# An antibody Fv against a Bacillus YqaH family protein

The starting design is an antibody Fv that sits on a mostly helical surface of a YqaH family protein from Bacillus.

Starting design: VH: QVQLQESGPGLVKPSETLSLTCTVSGGPSFNRRMYWGWIRQPPGKGLEWIGSITYSGNTFYNPSLKSRVTISVDTSKNQFSLKMNSMTAADTAVYYCARAFGVYLSGLGFFEFTYFSYWGQGTLVTVSS VL: QSALTQPPSVSGAPGQRVAISCTGSSANSGLLDRIHWYQQLPRTAPKLLIYGNSLRSSGVPDRFSGSQSGTSASLVITGLQPEDEADYFCQSYDYSLRSAVFGTGTKVTVL

Target: NLNRFLKADREKAERLFISTRDLISELPAAIEEHDFEGCVEIAATIISNCKDLQRMEHPEQVVQLQ

Structure prediction before any mutation:
């Protein structure tokens, strides 16, 4: 749901949604393989993606005025 | 700790083919989040990505070099290789191999990233007539 | 290949702050979505400093920080030290060309 993102940000927001979903999905395999360096990089990137999405999100009323 | 080491000739004649090998030692077995790249740097100049190869053998090349570059992997030897045809003086550079981190984006059908976490020390290749 | 442009050089005295910009020519390819930064000391291989715009690689002091906004990204070094004298490169990924792209490079001089 991209209604809470400015039009200029929607393409990036969608990529961040897909990236975050796929990173979360990769984590169980990395754990089972004992690839803990990979786990750290995945987790750090998930956090960074979520901070970016949080910063980019606006109330729908604000987005609709744009 | 993963280590990468480039090997190959330091001198190549114009029009001939450069062949370099990167040997990977230390660190974990190859996995689907790892892929390998070649990057070059002419003396005193910037970095240019040449191409990358995934653990399964899929390749990605710099469009400006694609017609003369081949990258391959030999997982039984923990090695990946660069071949570059038709070398000229403009191709004189330090050549680096590097390991990249990447995650496959199933929704988009390709890998996201690269950033290169581990680099070899580099090997100077001079193209001299 | 200058899709990412950096100033050729910046300088500062020890203890001061320097900033290195990395500017892109197109945002449509996601070129500035994720910017990574490398330090290259003289006659050595590049070393990853910052990945994903702002995440520090292991062992990198917190006086190095990264940020991204719009068509520009920035690497900031505070408390500049003599060992920070090096070349710095930004790097991103061009989704439309499926290619890694390096910035033009910046030489940092410590006065």

Binder residues are marked VH or VL, target residues are unmarked, and numbering is sequential along each chain. VH arginines pair with the acidic E26, E33, D35 and E37, while CDR-H3 lays hydrophobic side chains against I18, L23 and I42. VL reaches K12, R15, S19 and the helix around A44.

Structures and outcomes alike are computed, so each shift in binding is a prediction rather than a measurement. Each candidate is made from and compared with the reference, the best design so far.

## VH E112L

Q: What does VH E112L do in CDR-H3?

A: It ranks about the same and is not kept. The glutamate's hydrogen bond to S19 goes and leucine finds no steady partner, so that bond seems dispensable here.

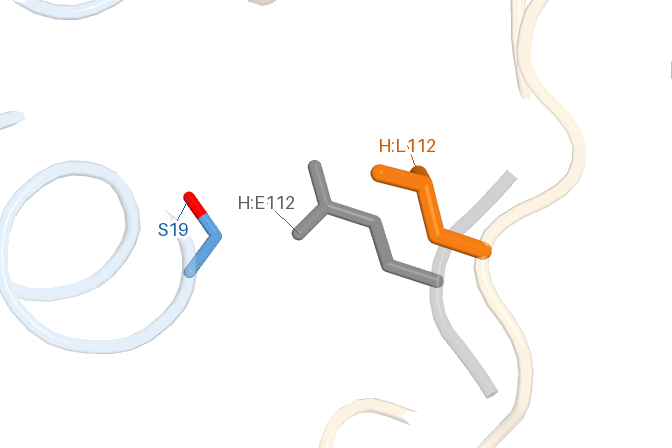
VH E112L beside S19, with the old side chain gray, the new one orange and target residues blue. Here and below, any dashes link polar atoms that lie close in one sampled model; some don't hold up in repeat predictions, and the text doesn't count them.

## VH Y118A and VL D33Q

Q: How do VH Y118A and VL D33Q fare together?

A: Predicted affinity is lower, and the reference stays. In CDR-H3, alanine loses the tyrosine's hydrogen bond and packing with E37. In CDR-L1, glutamine rests against K12, giving up a salt bridge to R15. Either loss could be responsible.

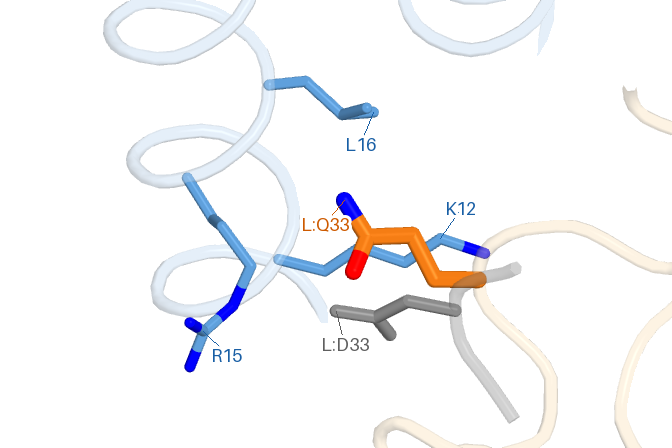
VL D33Q with K12, R15 and L16.

## VL G30W

Q: What comes of VL G30W in CDR-L1?

A: Predicted affinity is essentially unchanged, so glycine stays. Both residues only graze R15, and the added bulk appears to go unused.

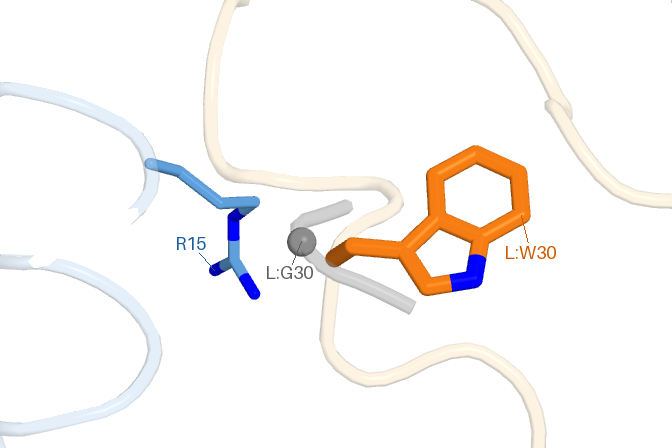
VL G30W near R15.

## VL D33F

Q: What happens with VL D33F?

A: The modelled interaction gets stronger, making this the reference. The salt bridge to R15 gives way to a ring lying against K12, R15 and L16. Lysine and arginine have long hydrocarbon stems, which probably join L16 in a patch that suits phenylalanine.

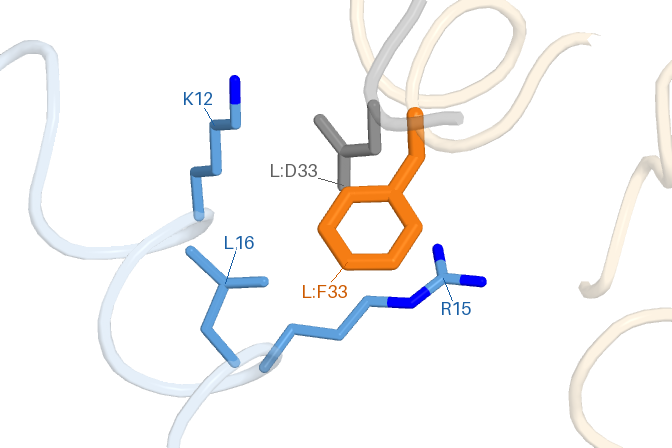
VL D33F with K12, R15 and L16.

## VH N31H

Q: How does VH N31H in CDR-H1 compare?

A: It ranks about level and is not carried forward. Histidine preserves the asparagine's hydrogen bond to D35 and adds packing there, to no evident benefit.

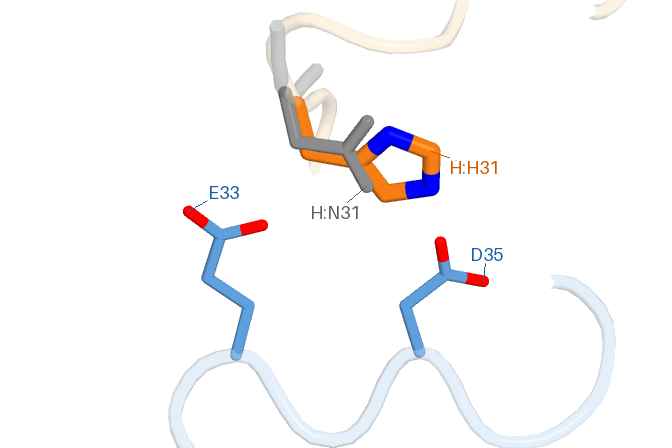
VH N31H with E33 and D35.

## VH L105F and VL Y95F

Q: What follows from VH L105F with VL Y95F?

A: The modelled interaction holds steady, and neither is kept. In CDR-H3, VH F105 retains the leucine's contact with S19 but not D22. In CDR-L3, VL F95 lies against R15 as tyrosine did.

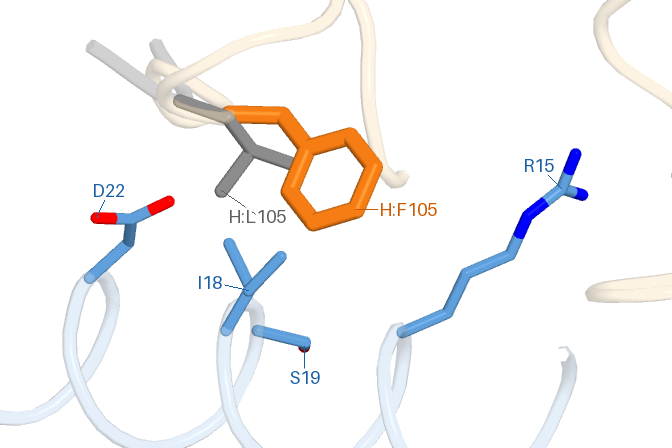
VH L105F with R15, I18, S19 and D22.

## VH Y118L

Q: What is the effect of VH Y118L?

A: It is expected to reduce affinity, so tyrosine stays. Like alanine earlier, leucine loses both the hydrogen bond and the packing with E37. This suggests that the site needs tyrosine's reach or its hydroxyl.

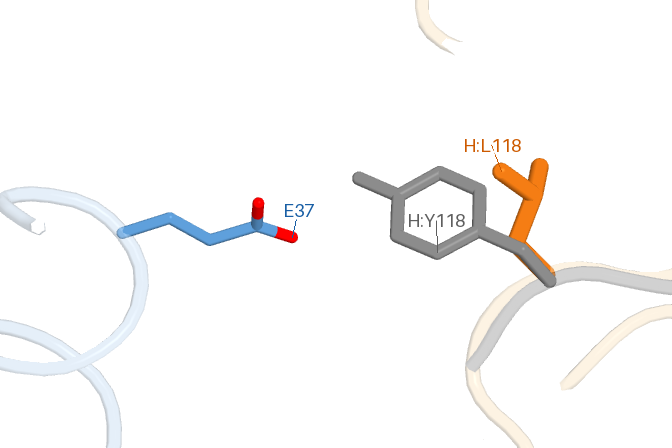
VH Y118L beside E37.

## VH F101R and VH Y115F

Q: Where do VH F101R and VH Y115F, both in CDR-H3, leave the design?

A: It ranks higher and becomes the reference. VH F101 lay against G38, E41 and I42, whereas arginine forms salt bridges with D35 and E41. VH F115 still touches E41 but loses the tyrosine's hydrogen bond. Matching this acidic patch with a positive charge is a plausible cause, though neither change is tested alone.

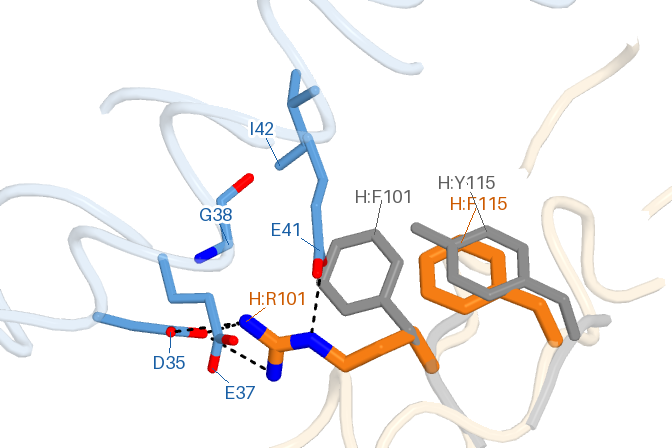
VH F101R and VH Y115F with D35, E37, G38, E41 and I42.

## VH R101L and VL L55F

Q: What about VH R101L with VL L55F?

A: Predicted affinity is far lower, and both are dropped. VH L101 touches E37 and E41 but cannot form the arginine's salt bridges. In CDR-L2, VL F55 keeps A44 and trades T45 for I47. The binder also shifts on the target, so the cost is hard to assign.

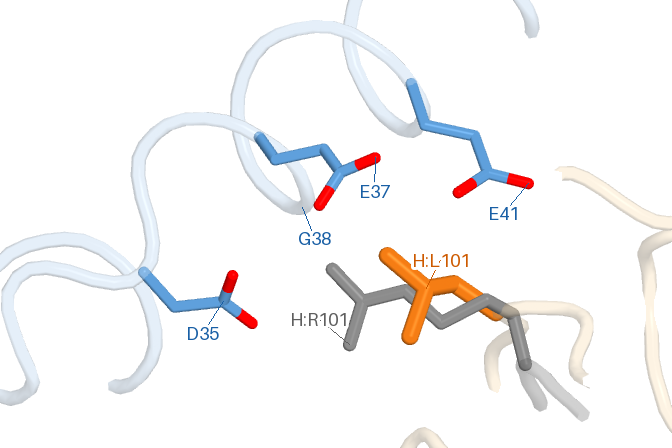
VH R101L with D35, E37, G38 and E41.

## VL L55F

Q: What does VL L55F do alone?

A: The modelled interaction gets weaker, so leucine stays. The ring keeps A44 but loses T45, and VL R34 leaves S19 for S48 and D52. The milder decline suggests that removing VH R101 added to the previous candidate's loss.

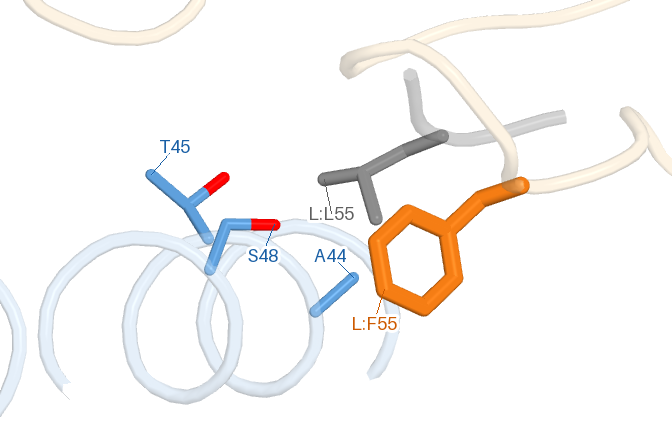
VL L55F with A44, T45 and S48.

## VH F113L

Q: How does VH F113L in CDR-H3 fare?

A: It is expected to enhance affinity and joins the reference. Leucine holds on to L23 and T45 while releasing E41 and I42, and neighbouring VH E112 gains a salt bridge to R15. A smaller hydrophobic side chain may let the loop settle better.

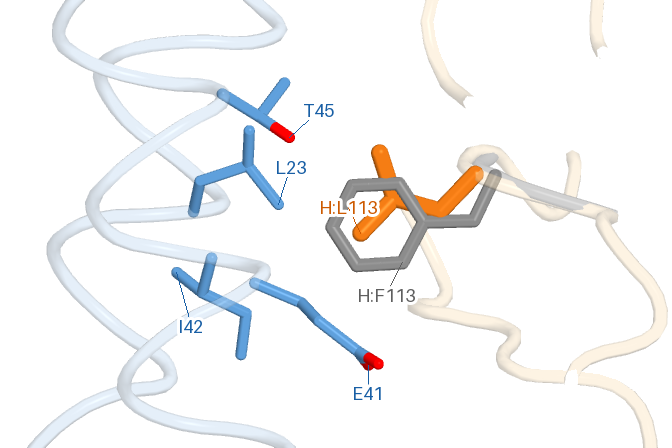
VH F113L with L23, E41, I42 and T45.

## VL L55F on the VH L113 background

Q: With VH L113 in place, what does VL L55F do?

A: It again ranks lower and is set aside. The ring keeps A44 and exchanges S48 for I47, while CDR-H3 loses its backbone hydrogen bonds to D22 and its salt bridge to R15. Extra bulk here seems to disturb contacts elsewhere.

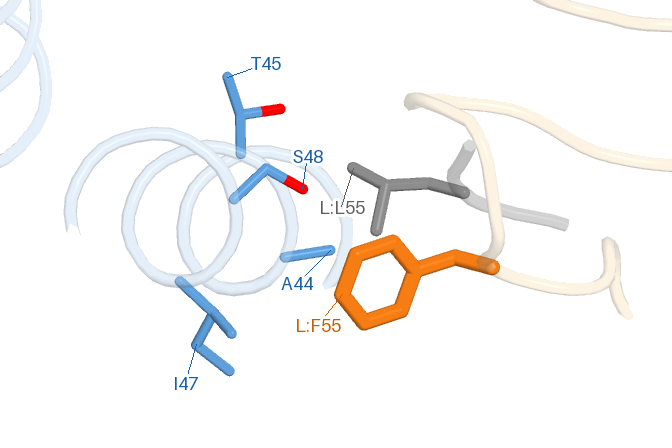
VL L55F with A44, T45, I47 and S48.

## VH R101K and VH E112S

Q: What results from VH R101K plus VH E112S?

A: Predicted affinity is lower, and the reference stands. Lysine pairs with E37 and E41 but misses D35, which arginine also reached. Serine keeps the hydrogen bond to S19 and touches L23, but loses the salt bridge to R15. The loop's backbone bonds to D22 also go, and either change may be the cause.

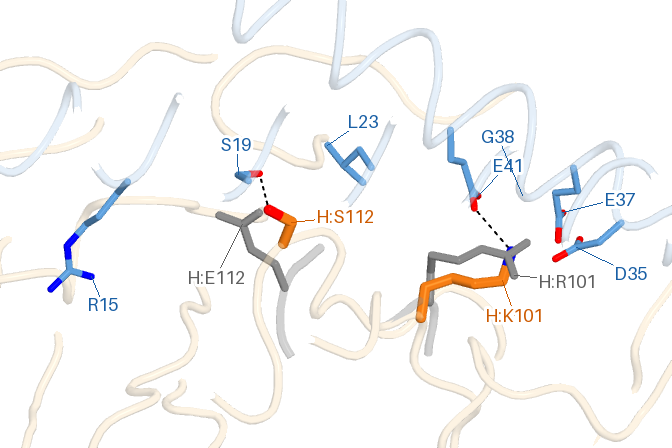
VH R101K and VH E112S with R15, S19, L23, D35, E37 and E41.

## VH L105R and VH L113K

Q: How do VH L105R and VH L113K affect the design?

A: The modelled interaction gets much weaker, so both leucines stay. VH R105 touches D22 but loses S19, and VH K113 touches L23 but loses T45. Neither forms a salt bridge, so one or both may bring an unpaired charge into the interface.

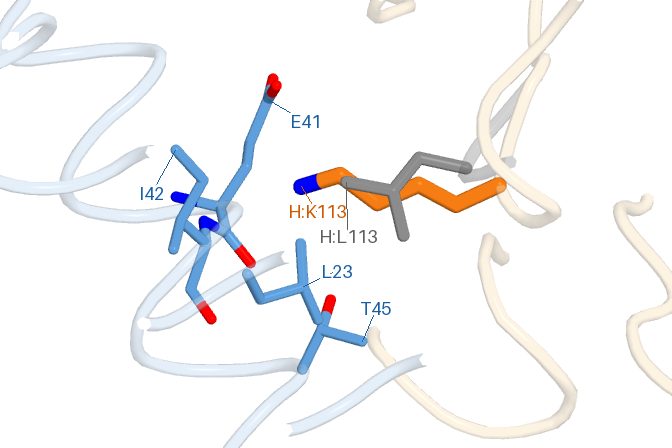
VH L113K with L23, E41, I42 and T45.

## VL R34T

Q: What comes of VL R34T in CDR-L1?

A: It ranks far lower and is discarded. Threonine, probably too short, loses the arginine's hydrogen bonds to S19 and N49. VH F110 and VL Y95 also let go of R15, suggesting that the arginine supports the surrounding interface.

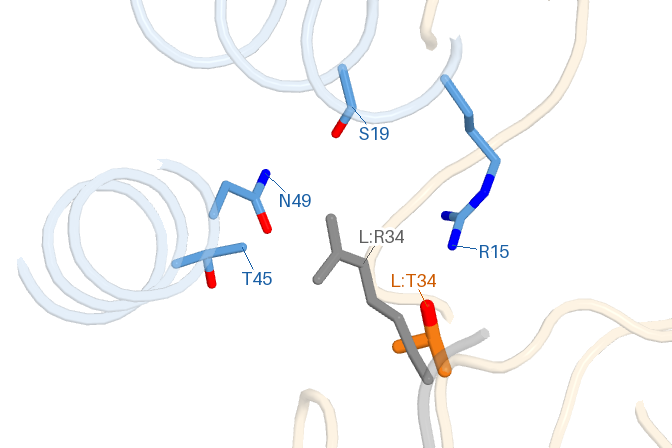
VL R34T with R15, S19, T45 and N49.

## VH N31Y

Q: What happens with VH N31Y?

A: It is expected to reduce affinity, so asparagine stays. Tyrosine only brushes E33, H34 and D35. It lacks the hydrogen bond to D35 that asparagine and histidine both make, which may explain the difference.

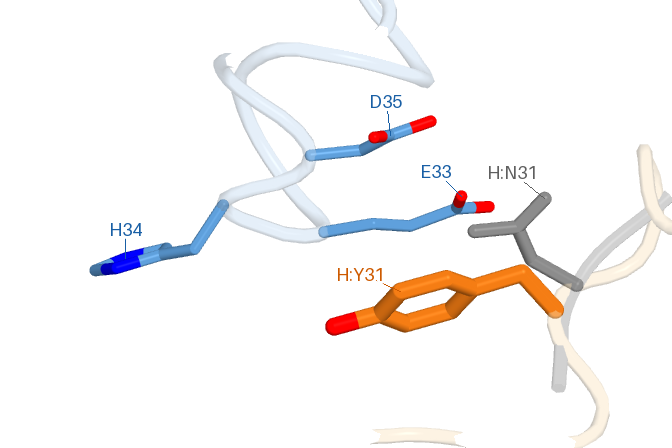
VH N31Y with E33, H34 and D35.

## The final design

The best design carries VL D33F, VH F101R, VH Y115F and VH F113L. Its predicted affinity is far higher than that of the starting design, and its interface is modelled with confidence.

Final design: VH: QVQLQESGPGLVKPSETLSLTCTVSGGPSFNRRMYWGWIRQPPGKGLEWIGSITYSGNTFYNPSLKSRVTISVDTSKNQFSLKMNSMTAADTAVYYCARARGVYLSGLGFFELTFFSYWGQGTLVTVSS VL: QSALTQPPSVSGAPGQRVAISCTGSSANSGLLFRIHWYQQLPRTAPKLLIYGNSLRSSGVPDRFSGSQSGTSASLVITGLQPEDEADYFCQSYDYSLRSAVFGTGTKVTVL

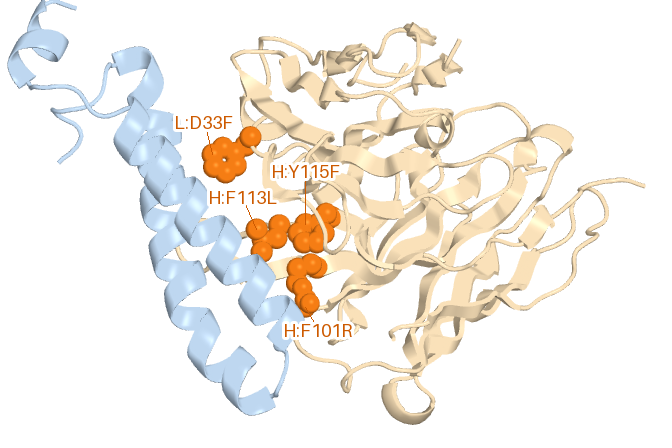
The final complex, with the target pale blue, the binder pale orange and side chains that differ from the start as orange spheres.

## What this target wants

The predictions favor arginine at VH 101, facing D35, E37 and E41, although it arrives together with VH F115. Around that acidic patch they favor hydrogen-bond donors that fit: tyrosine at VH 118 for E37, and asparagine or histidine at VH 31 for D35. Arginine at VL 34, reaching S19 and N49, appears especially important.

Elsewhere they favor hydrophobic side chains of suitable size: phenylalanine at VL 33 against K12, R15 and L16, leucine at VH 113 against L23 and T45, and leucine at VL 55 against A44.

They weigh against phenylalanine at VL 55, tyrosine at VH 31, and shorter side chains at VH 118 or VL 34. On the evidence of paired changes, they also discourage replacing VH R101 or placing positive charges at both VH 105 and VH 113.